Interviewer: The target is a lipocalin-like domain-containing protein from Caldilineaceae.

Target sequence: MQIQPIVGAWHVAIKIEGNAKGFDAIYTFYADGNFLDVNSLREANPGVWSETEDTYIATFWGFGFDMQGQTNAKAKVRLAIKMEDADHFTANGRTDVYDLAGRLIEHEFSGPVTLEGVRAKVESPLLDATS

Starting minibinder sequence: SEIDALREMYLSTVENDSDAEAEVLIKSLQRVARENGGASLSGLSPFDVIVFKAIWNELVMYLKKKGNDELLAEVREVI

A model of the two together, with the target as the first chain:
Amino acid sequence: MQIQPIVGAWHVAIKIEGNAKGFDAIYTFYADGNFLDVNSLREANPGVWSETEDTYIATFWGFGFDMQGQTNAKAKVRLAIKMEDADHFTANGRTDVYDLAGRLIEHEFSGPVTLEGVRAKVESPLLDATS
Amino acid sequence: SEIDALREMYLSTVENDSDAEAEVLIKSLQRVARENGGASLSGLSPFDVIVFKAIWNELVMYLKKKGNDELLAEVREVI
């Protein structure tokens, strides 16, 4: 059984063009090609990933809502991912937001994104010594 | 509800095309976020988070169309 290097959980920092604040996420790349984003905006966005010749690609989706809380949009995030080493990746991509008829619409979080990921590792429950 | 009040403030802002009302709404969004867990909005119910973010996004888009860069920068700091 061969495990791709990207498989596992990652702490991710996300930057969106035009938004200085950014946000954080936990990404999980499953060995079967499924993907999950759980983020600090309290969203969970499933998707898929695949290996390409020299990188990884991921596509994942989330829903958007109107001011009455009704679903009115669907976002698609597409990433090109480069492993920098066994425990770090960078990615570039974009978010596109569509209305329920499938037309591209404007949204503050749409557009180019960049990410940095650090592999999440199993940690002992023993607390580290402090200075 | 407090979220209902924010929605009504947005509708009034757009109806009146008012930068002054937009600024009051930005400050209200900031206060609600601050009182409810900061940018994570962890103190709001899941439904209220959804509606809060929708109001925030609508205000951002409105300010982009108006070209008010000062208020746009301010509203982008809420989340």

Designer: Every structure and outcome here is computed, and nothing comes from measurement.

Interviewer: The first mutant is Trp56Phe/Met61Leu/Ile79Phe. In binder helix 3, Trp56 rests on target Glu108 and Phe109, and Met61 on target Glu106, His107 and Glu108. The terminal Ile79 grazes target Lys21 and Leu41. Bad news for binding?

Designer: No, good news: predicted binding rises, making this the current lead. Phe56 keeps both partners, Leu61 keeps only Glu106, and Phe79 settles against target Phe23 and Phe109, though backbone hydrogen bonds at target Lys21 and Leu41 disappear. The new aromatic cluster plausibly helps, but the three replacements share the credit.

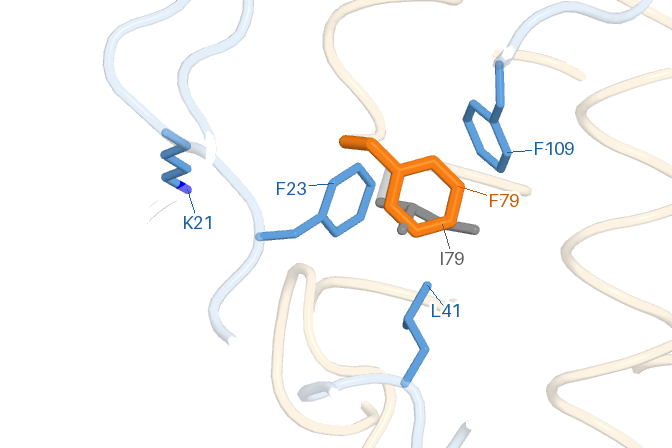
Ile79Phe near target Lys21, Phe23, Leu41 and Phe109, with the old side chain gray, the new one orange and the target's residues blue. The close-ups each come from a single predicted structure, whose polar contacts are dashed; the text goes by what most predictions agree on, which may be fewer bonds.

Interviewer: Binder Tyr10, in helix 1, lies against target Met67, while Val49, in helix 3, skims target Leu41 and Arg42. Is Tyr10Ile/Val49Gln harmful or helpful?

Designer: Very harmful, the prediction says. Ile10 still meets Met67 and Gln49 leans on Arg42, but binder Leu41 and Leu44 lose their backbone hydrogen bonds to that arginine. The added contact may come at the expense of the loop's anchoring.

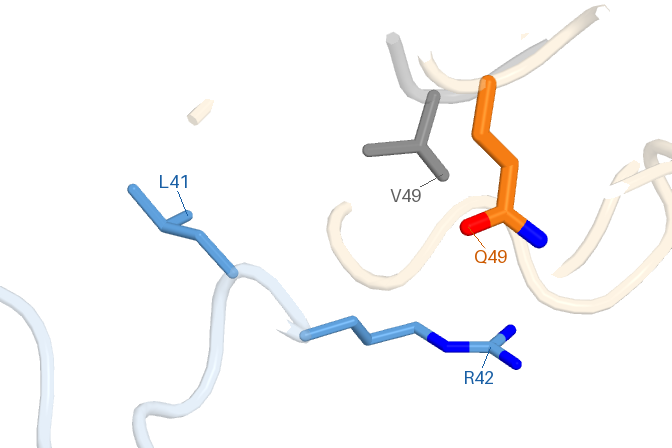
Val49Gln beside target Leu41 and Arg42.

Interviewer: Binder Ile55, in helix 3, also touches target Met67. Ile55Lys: good idea or bad idea?

Designer: Bad idea; modelled binding drops sharply, with no reliable bound arrangement. A charged lysine is probably a poor substitute for a hydrophobic side chain beside methionine.

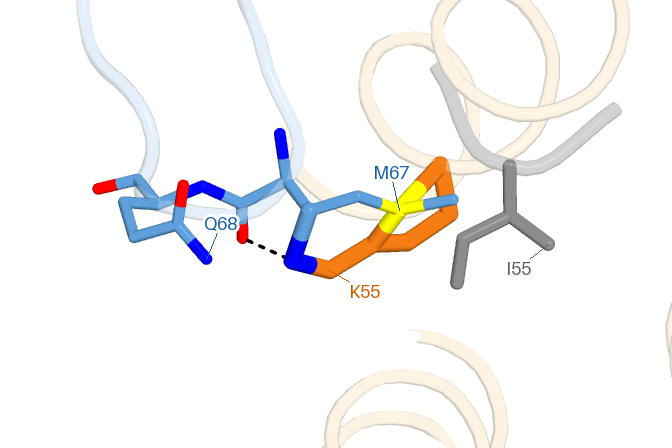
Ile55Lys with target Met67 and Gln68.

Interviewer: Ser40Gly removes a binder loop side chain that only brushes the target's Ser40 and Leu41. Real talk, is that bad news?

Designer: Yes, predicted binding suffers. Glycine makes the same faint contacts, so they don't explain it. Perhaps the loop becomes too flexible.

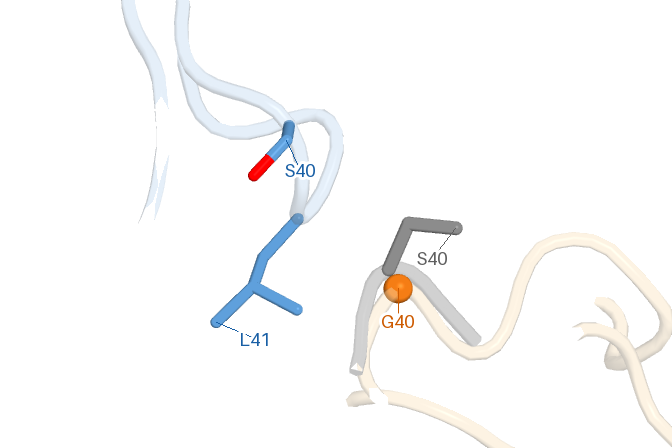
Binder Ser40Gly opposite target Ser40 and Leu41.

Interviewer: Binder Ser42, in that loop, grazes target Arg42. In helix 3, Glu58 meets target Met67 and Val60 meets target Glu108. Does Ser42Met/Glu58Asp/Val60Ile harm or help?

Designer: It harms predicted binding badly, leaving no trustworthy pose. Aspartate is shorter than glutamate and less suited to helices, while the other replacements add bulk. Any of them could be responsible.

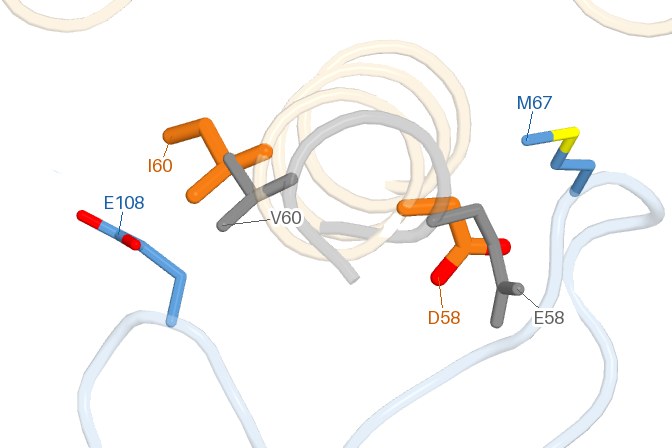
Val60Ile and Glu58Asp with target Met67 and Glu108.

Interviewer: Binder Pro46, early in helix 3, sits against target Arg42, and Arg76, in helix 4, forms a salt bridge with target Glu108. Is Pro46Tyr/Arg76Asn a good idea?

Designer: A bad one; expected affinity falls steeply. Tyr46 stays on Arg42, but neutral Asn76 scarcely reaches target Asn19 and Glu108. Binder Lys64 switches its salt bridge from target Glu106 to Glu108, and binder Phe79 leaves target Phe109. Losing a positive charge beside this acidic patch is a likely cause, though the tyrosine may contribute.

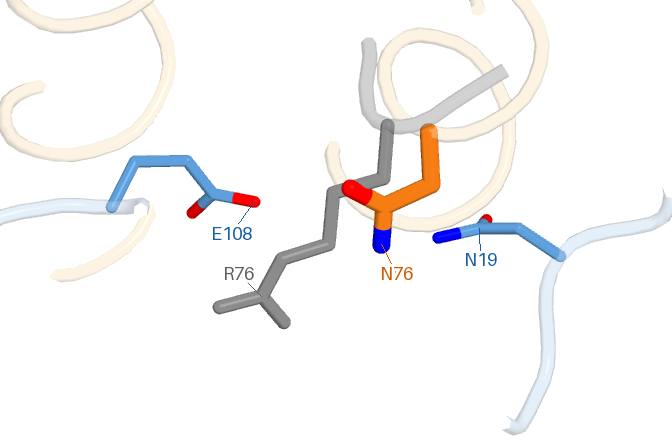
Arg76Asn near target Asn19 and Glu108.

Interviewer: Binder Leu11, in helix 1, just reaches target Met67, and Leu61 rests on target Glu106. Is Leu11Met/Leu61Phe bad news?

Designer: Yes, computed binding suffers greatly. Both new residues keep the old contacts, so the interface offers no clear explanation.

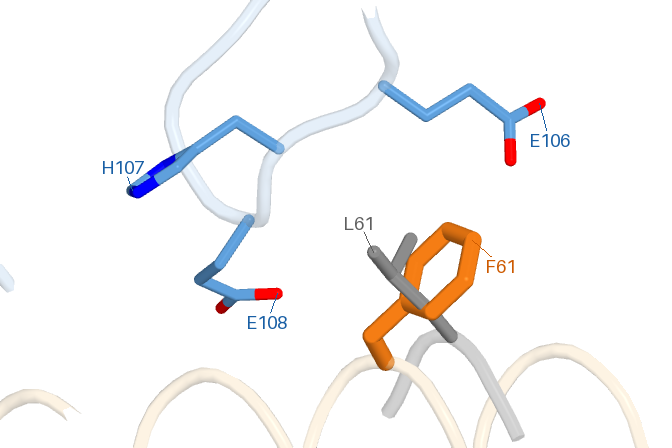
Leu61Phe alongside target Glu106, His107 and Glu108.

Interviewer: Binder Phe56 lies on target Glu108 and Phe109, whereas Glu77, in helix 4, has no stable partner. Is Phe56Leu/Glu77Asn harmful or helpful?

Designer: Strongly harmful, as modelled. Leu56 loses its hold on the target, Asn77 merely brushes target Ala20, and binder Phe79 slips off Phe109. A ring at 56 may support the whole aromatic cluster, although that replacement isn't tested alone.

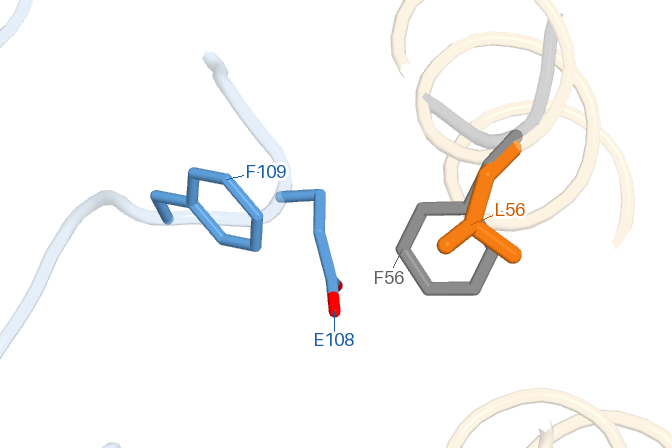
Phe56Leu facing target Glu108 and Phe109.

Interviewer: Binder Glu58 touches target Met67, and Phe79 touches target Phe23 and Phe109. Glu58Gln/Phe79Ile: good idea or bad?

Designer: Bad idea; predicted binding drops. Gln58 keeps Met67, but Ile79 only skims target Lys21 and Leu41. The lost aromatic packing seems the likelier cause.

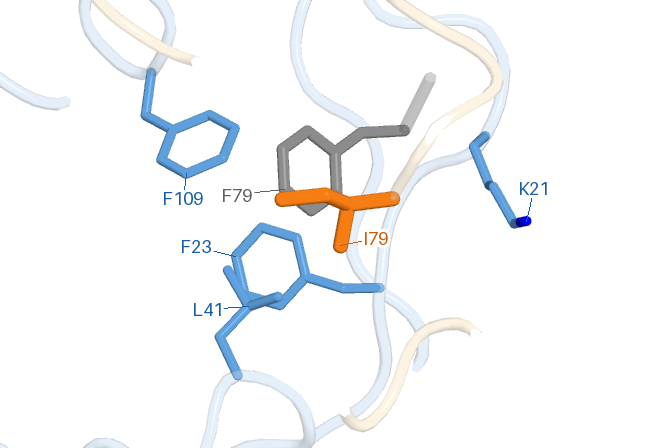
Phe79Ile among target Lys21, Phe23, Leu41 and Phe109.

Interviewer: Glu77His/Phe79Ile removes the same ring and changes the binder's unengaged Glu77. Is that bad news?

Designer: Yes, binding is expected to weaken. His77 finds no lasting partner, and Ile79 hardly reaches target Phe109. Both mutants that restore Ile79 lose ground, which points toward the ring without isolating it.

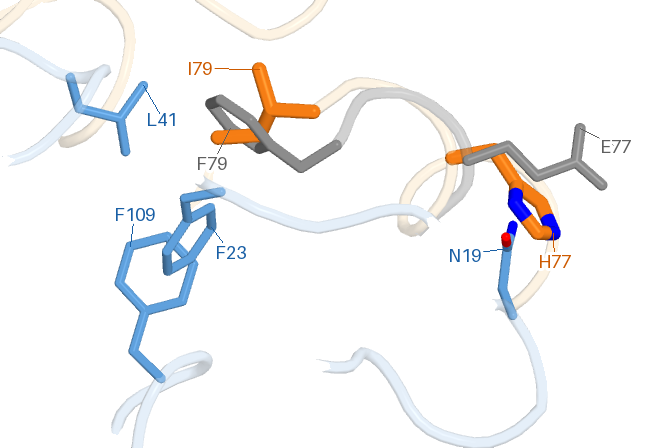
Phe79Ile and Glu77His with target Asn19, Phe23, Leu41 and Phe109.

Interviewer: Binder Val78, in helix 4, makes no consistent target contact. Is Val78Ile harmful or helpful?

Designer: Helpful, by the prediction, and it becomes the current lead. Ile78 only grazes target Lys21, but binder Glu77 regains a backbone hydrogen bond to that lysine, and Phe79 pairs its backbone with that of target Gly22. The larger side chain may seat the binder's tail better.

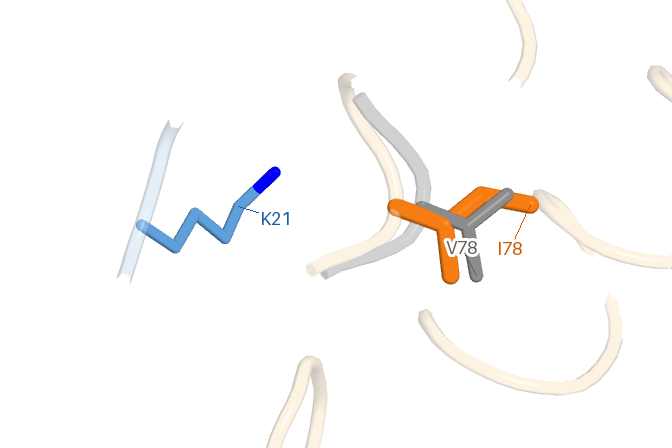
Val78Ile next to target Lys21.

Interviewer: In binder helix 3, Ile50 presses on target Phe65, and Val60 on target Glu108. Is Ile50Trp/Val60Arg a good idea?

Designer: No; predicted binding plunges, and the binder has no dependable placement. Arginine could in principle pair with Glu108, but either bulky newcomer might crowd a closely fitted surface.

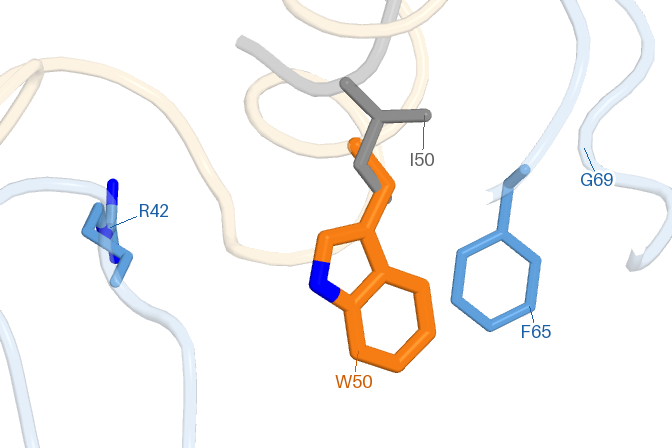
Ile50Trp with target Arg42, Phe65 and Gly69.

Interviewer: Binder Phe79 now has backbone hydrogen bonds with target Lys21 and Gly22, plus ring contacts with target Phe23 and Phe109. Real talk, is Phe79Arg bad news?

Designer: Yes, modelled binding suffers heavily. Arg79 lies against Lys21, bringing like charges together. The aromatic contacts and the tail's hydrogen bonds go, including the one from binder Glu77. This single replacement supports a preference for an uncharged ring here.

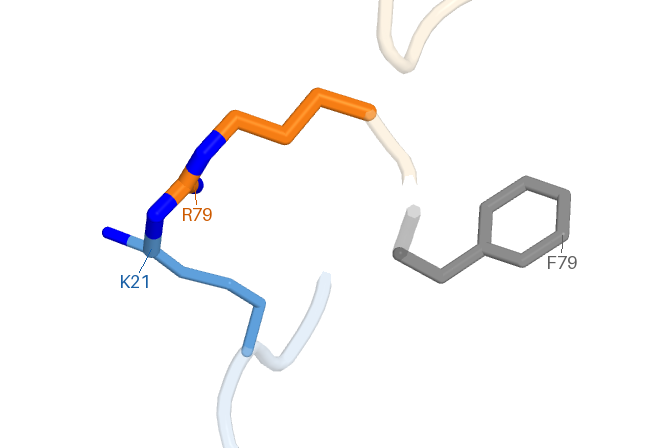
Phe79Arg beside target Lys21, with the old binder laid onto the new pose.

Interviewer: Binder Tyr10 contacts target Met67, and Ala39, in the loop, contacts target Lys21. Does Tyr10Phe/Ala39Pro harm or help?

Designer: It helps predicted binding, and both replacements enter the current lead. Each keeps its partner, and binder Ser40 now nestles against target Ser40. Proline may stiffen the loop, while phenylalanine preserves a ring beside methionine; their contributions can't be separated.

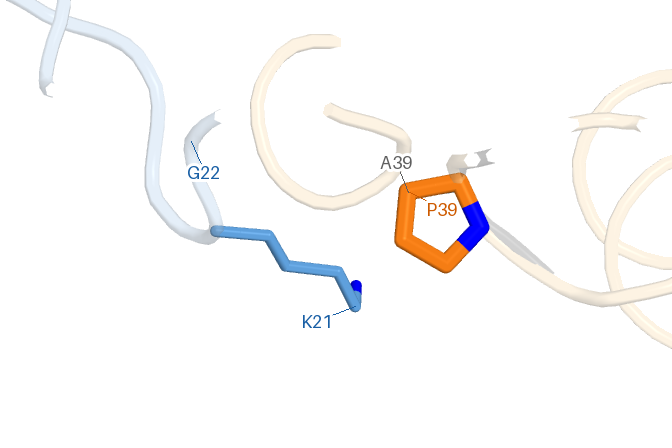
Ala39Pro near target Lys21 and Gly22.

Interviewer: The binder's loop residue Ser42 makes only glancing contact with target Arg42. Ser42Ala: good idea or bad?

Designer: Bad idea; computed affinity drops. Ala42 still grazes Arg42, but the packing between the two chains' Ser40 residues is lost. The serine hydroxyl may help shape the loop.

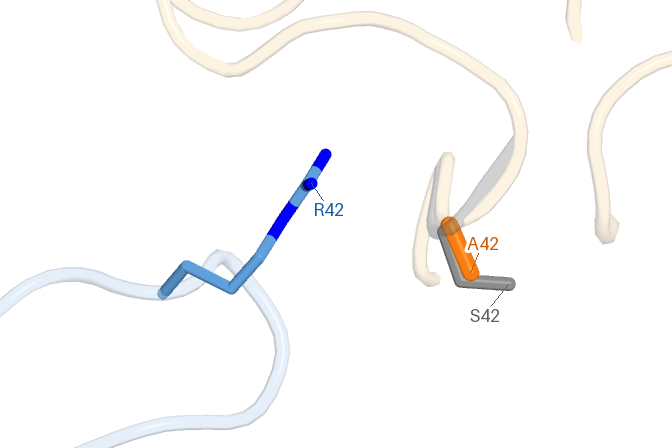
Binder Ser42Ala beside target Arg42.

Interviewer: In helix 3, binder Asn57 rests on target His107 and hydrogen-bonds to the backbone of target Glu108, while Glu58 meets target Met67. Is Asn57Tyr/Glu58Arg bad news?

Designer: Yes, predicted binding is far weaker, and no convincing complex emerges. Tyrosine probably can't reproduce asparagine's short-range hydrogen bond, and arginine reverses the charge at 58. Either could matter.

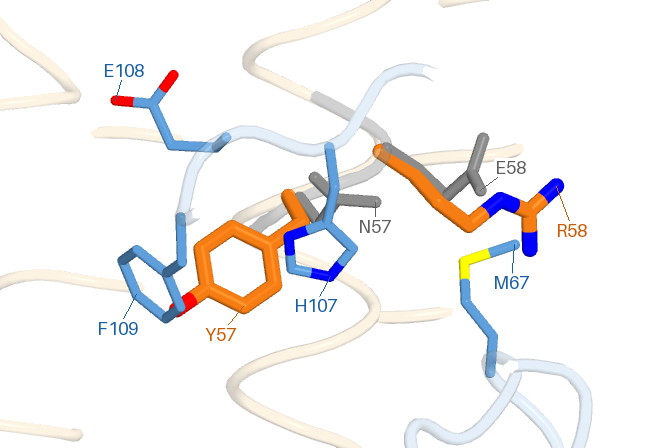
Asn57Tyr/Glu58Arg laid onto the earlier design's pose, with target Met67, His107, Glu108 and Phe109.

Interviewer: Binder Ile55 contacts target Met67, Leu61 contacts target Glu106, and Ile78 brushes target Lys21. Is Ile55Val/Leu61Ser/Ile78Leu harmful or helpful?

Designer: Severely harmful, the prediction suggests, with a pose too uncertain to read. Shrinking two hydrophobic side chains in helix 3 may weaken the interface or the fold, and leucine could also shift the tail.

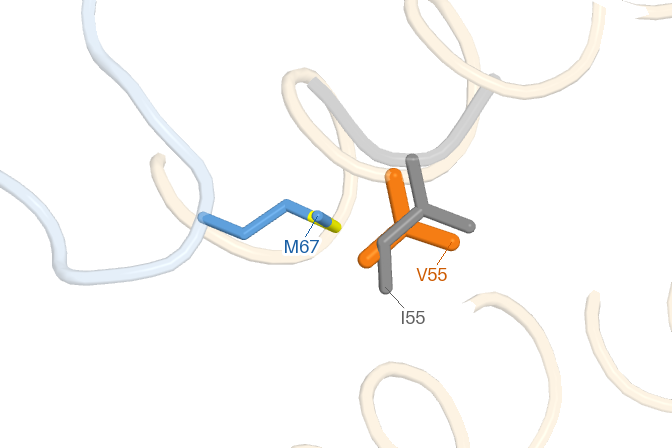
Ile55Val with target Met67.

Interviewer: In the current lead, Pro46 lightly touches target Arg42, and Val49 sits against target Leu41. Pro46Arg/Val49Ala: good idea or bad?

Designer: Good idea; predicted affinity rises, and this becomes the current lead. Arg46 lies along Arg42, which Ala49 just brushes. Arginines can stack despite their like charges, and alanine may make room, but neither replacement is tested alone.

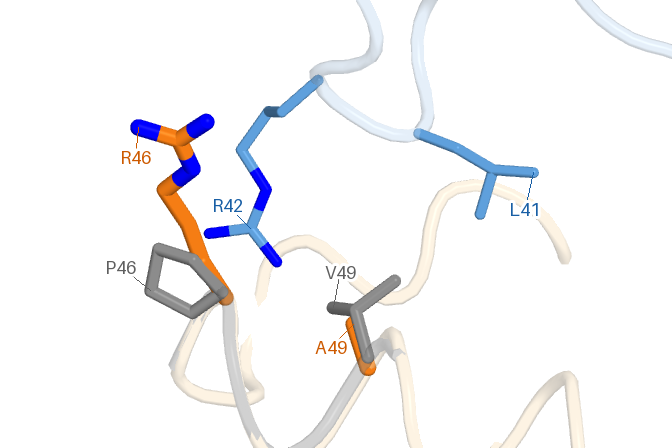
Pro46Arg/Val49Ala with target Leu41 and Arg42.

Interviewer: Which design is best overall?

Designer: That one, carrying Tyr10Phe/Ala39Pro/Pro46Arg/Val49Ala/Trp56Phe/Met61Leu/Val78Ile/Ile79Phe. It is predicted to bind far better than the starting design, with a confidently modelled interface.

Final sequence: SEIDALREMFLSTVENDSDAEAEVLIKSLQRVARENGGPSLSGLSRFDAIVFKAIFNELVLYLKKKGNDELLAEVREIF

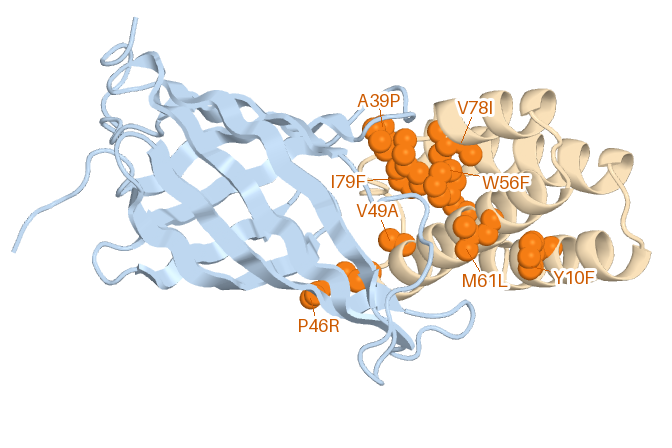
The whole final complex, with the target pale blue, the binder pale orange and side chains that differ from the start as orange spheres.

Interviewer: So what does this target want from a binder?

Designer: The predictions favor a largely hydrophobic cradle for target Met67, built from binder Phe10, Val51, Ala54 and Ile55 and edged by Arg7 and Glu58, with Ile50 against target Phe65. They also favor aromatic rings at binder positions 56 and 79 around target Phe109, the latter reaching Phe23 too. Isoleucine at 78 appears to help the tail hydrogen-bond to target Lys21 and Gly22.

Around those patches, the favored design matches charges: binder Lys53, Lys64 and Arg76 pair with target Glu43, Glu106 and Glu108, respectively, while binder Asn57 bonds to the target's backbone. Its loop carries Pro39, Ser40 and Ser42 and holds target Arg42 through the backbones of binder Leu41 and Leu44, with Arg46 and Ala49 nearby.

The predictions argue most directly against positive charge at binder positions 55 and 79, and against trimming either loop serine, however minor its contacts look. Mutants that remove the ring at 10 or 56, replace Asn57 or Arg76, or add bulk at 50, 60 or 61 also fare poorly, though that evidence comes from combined replacements.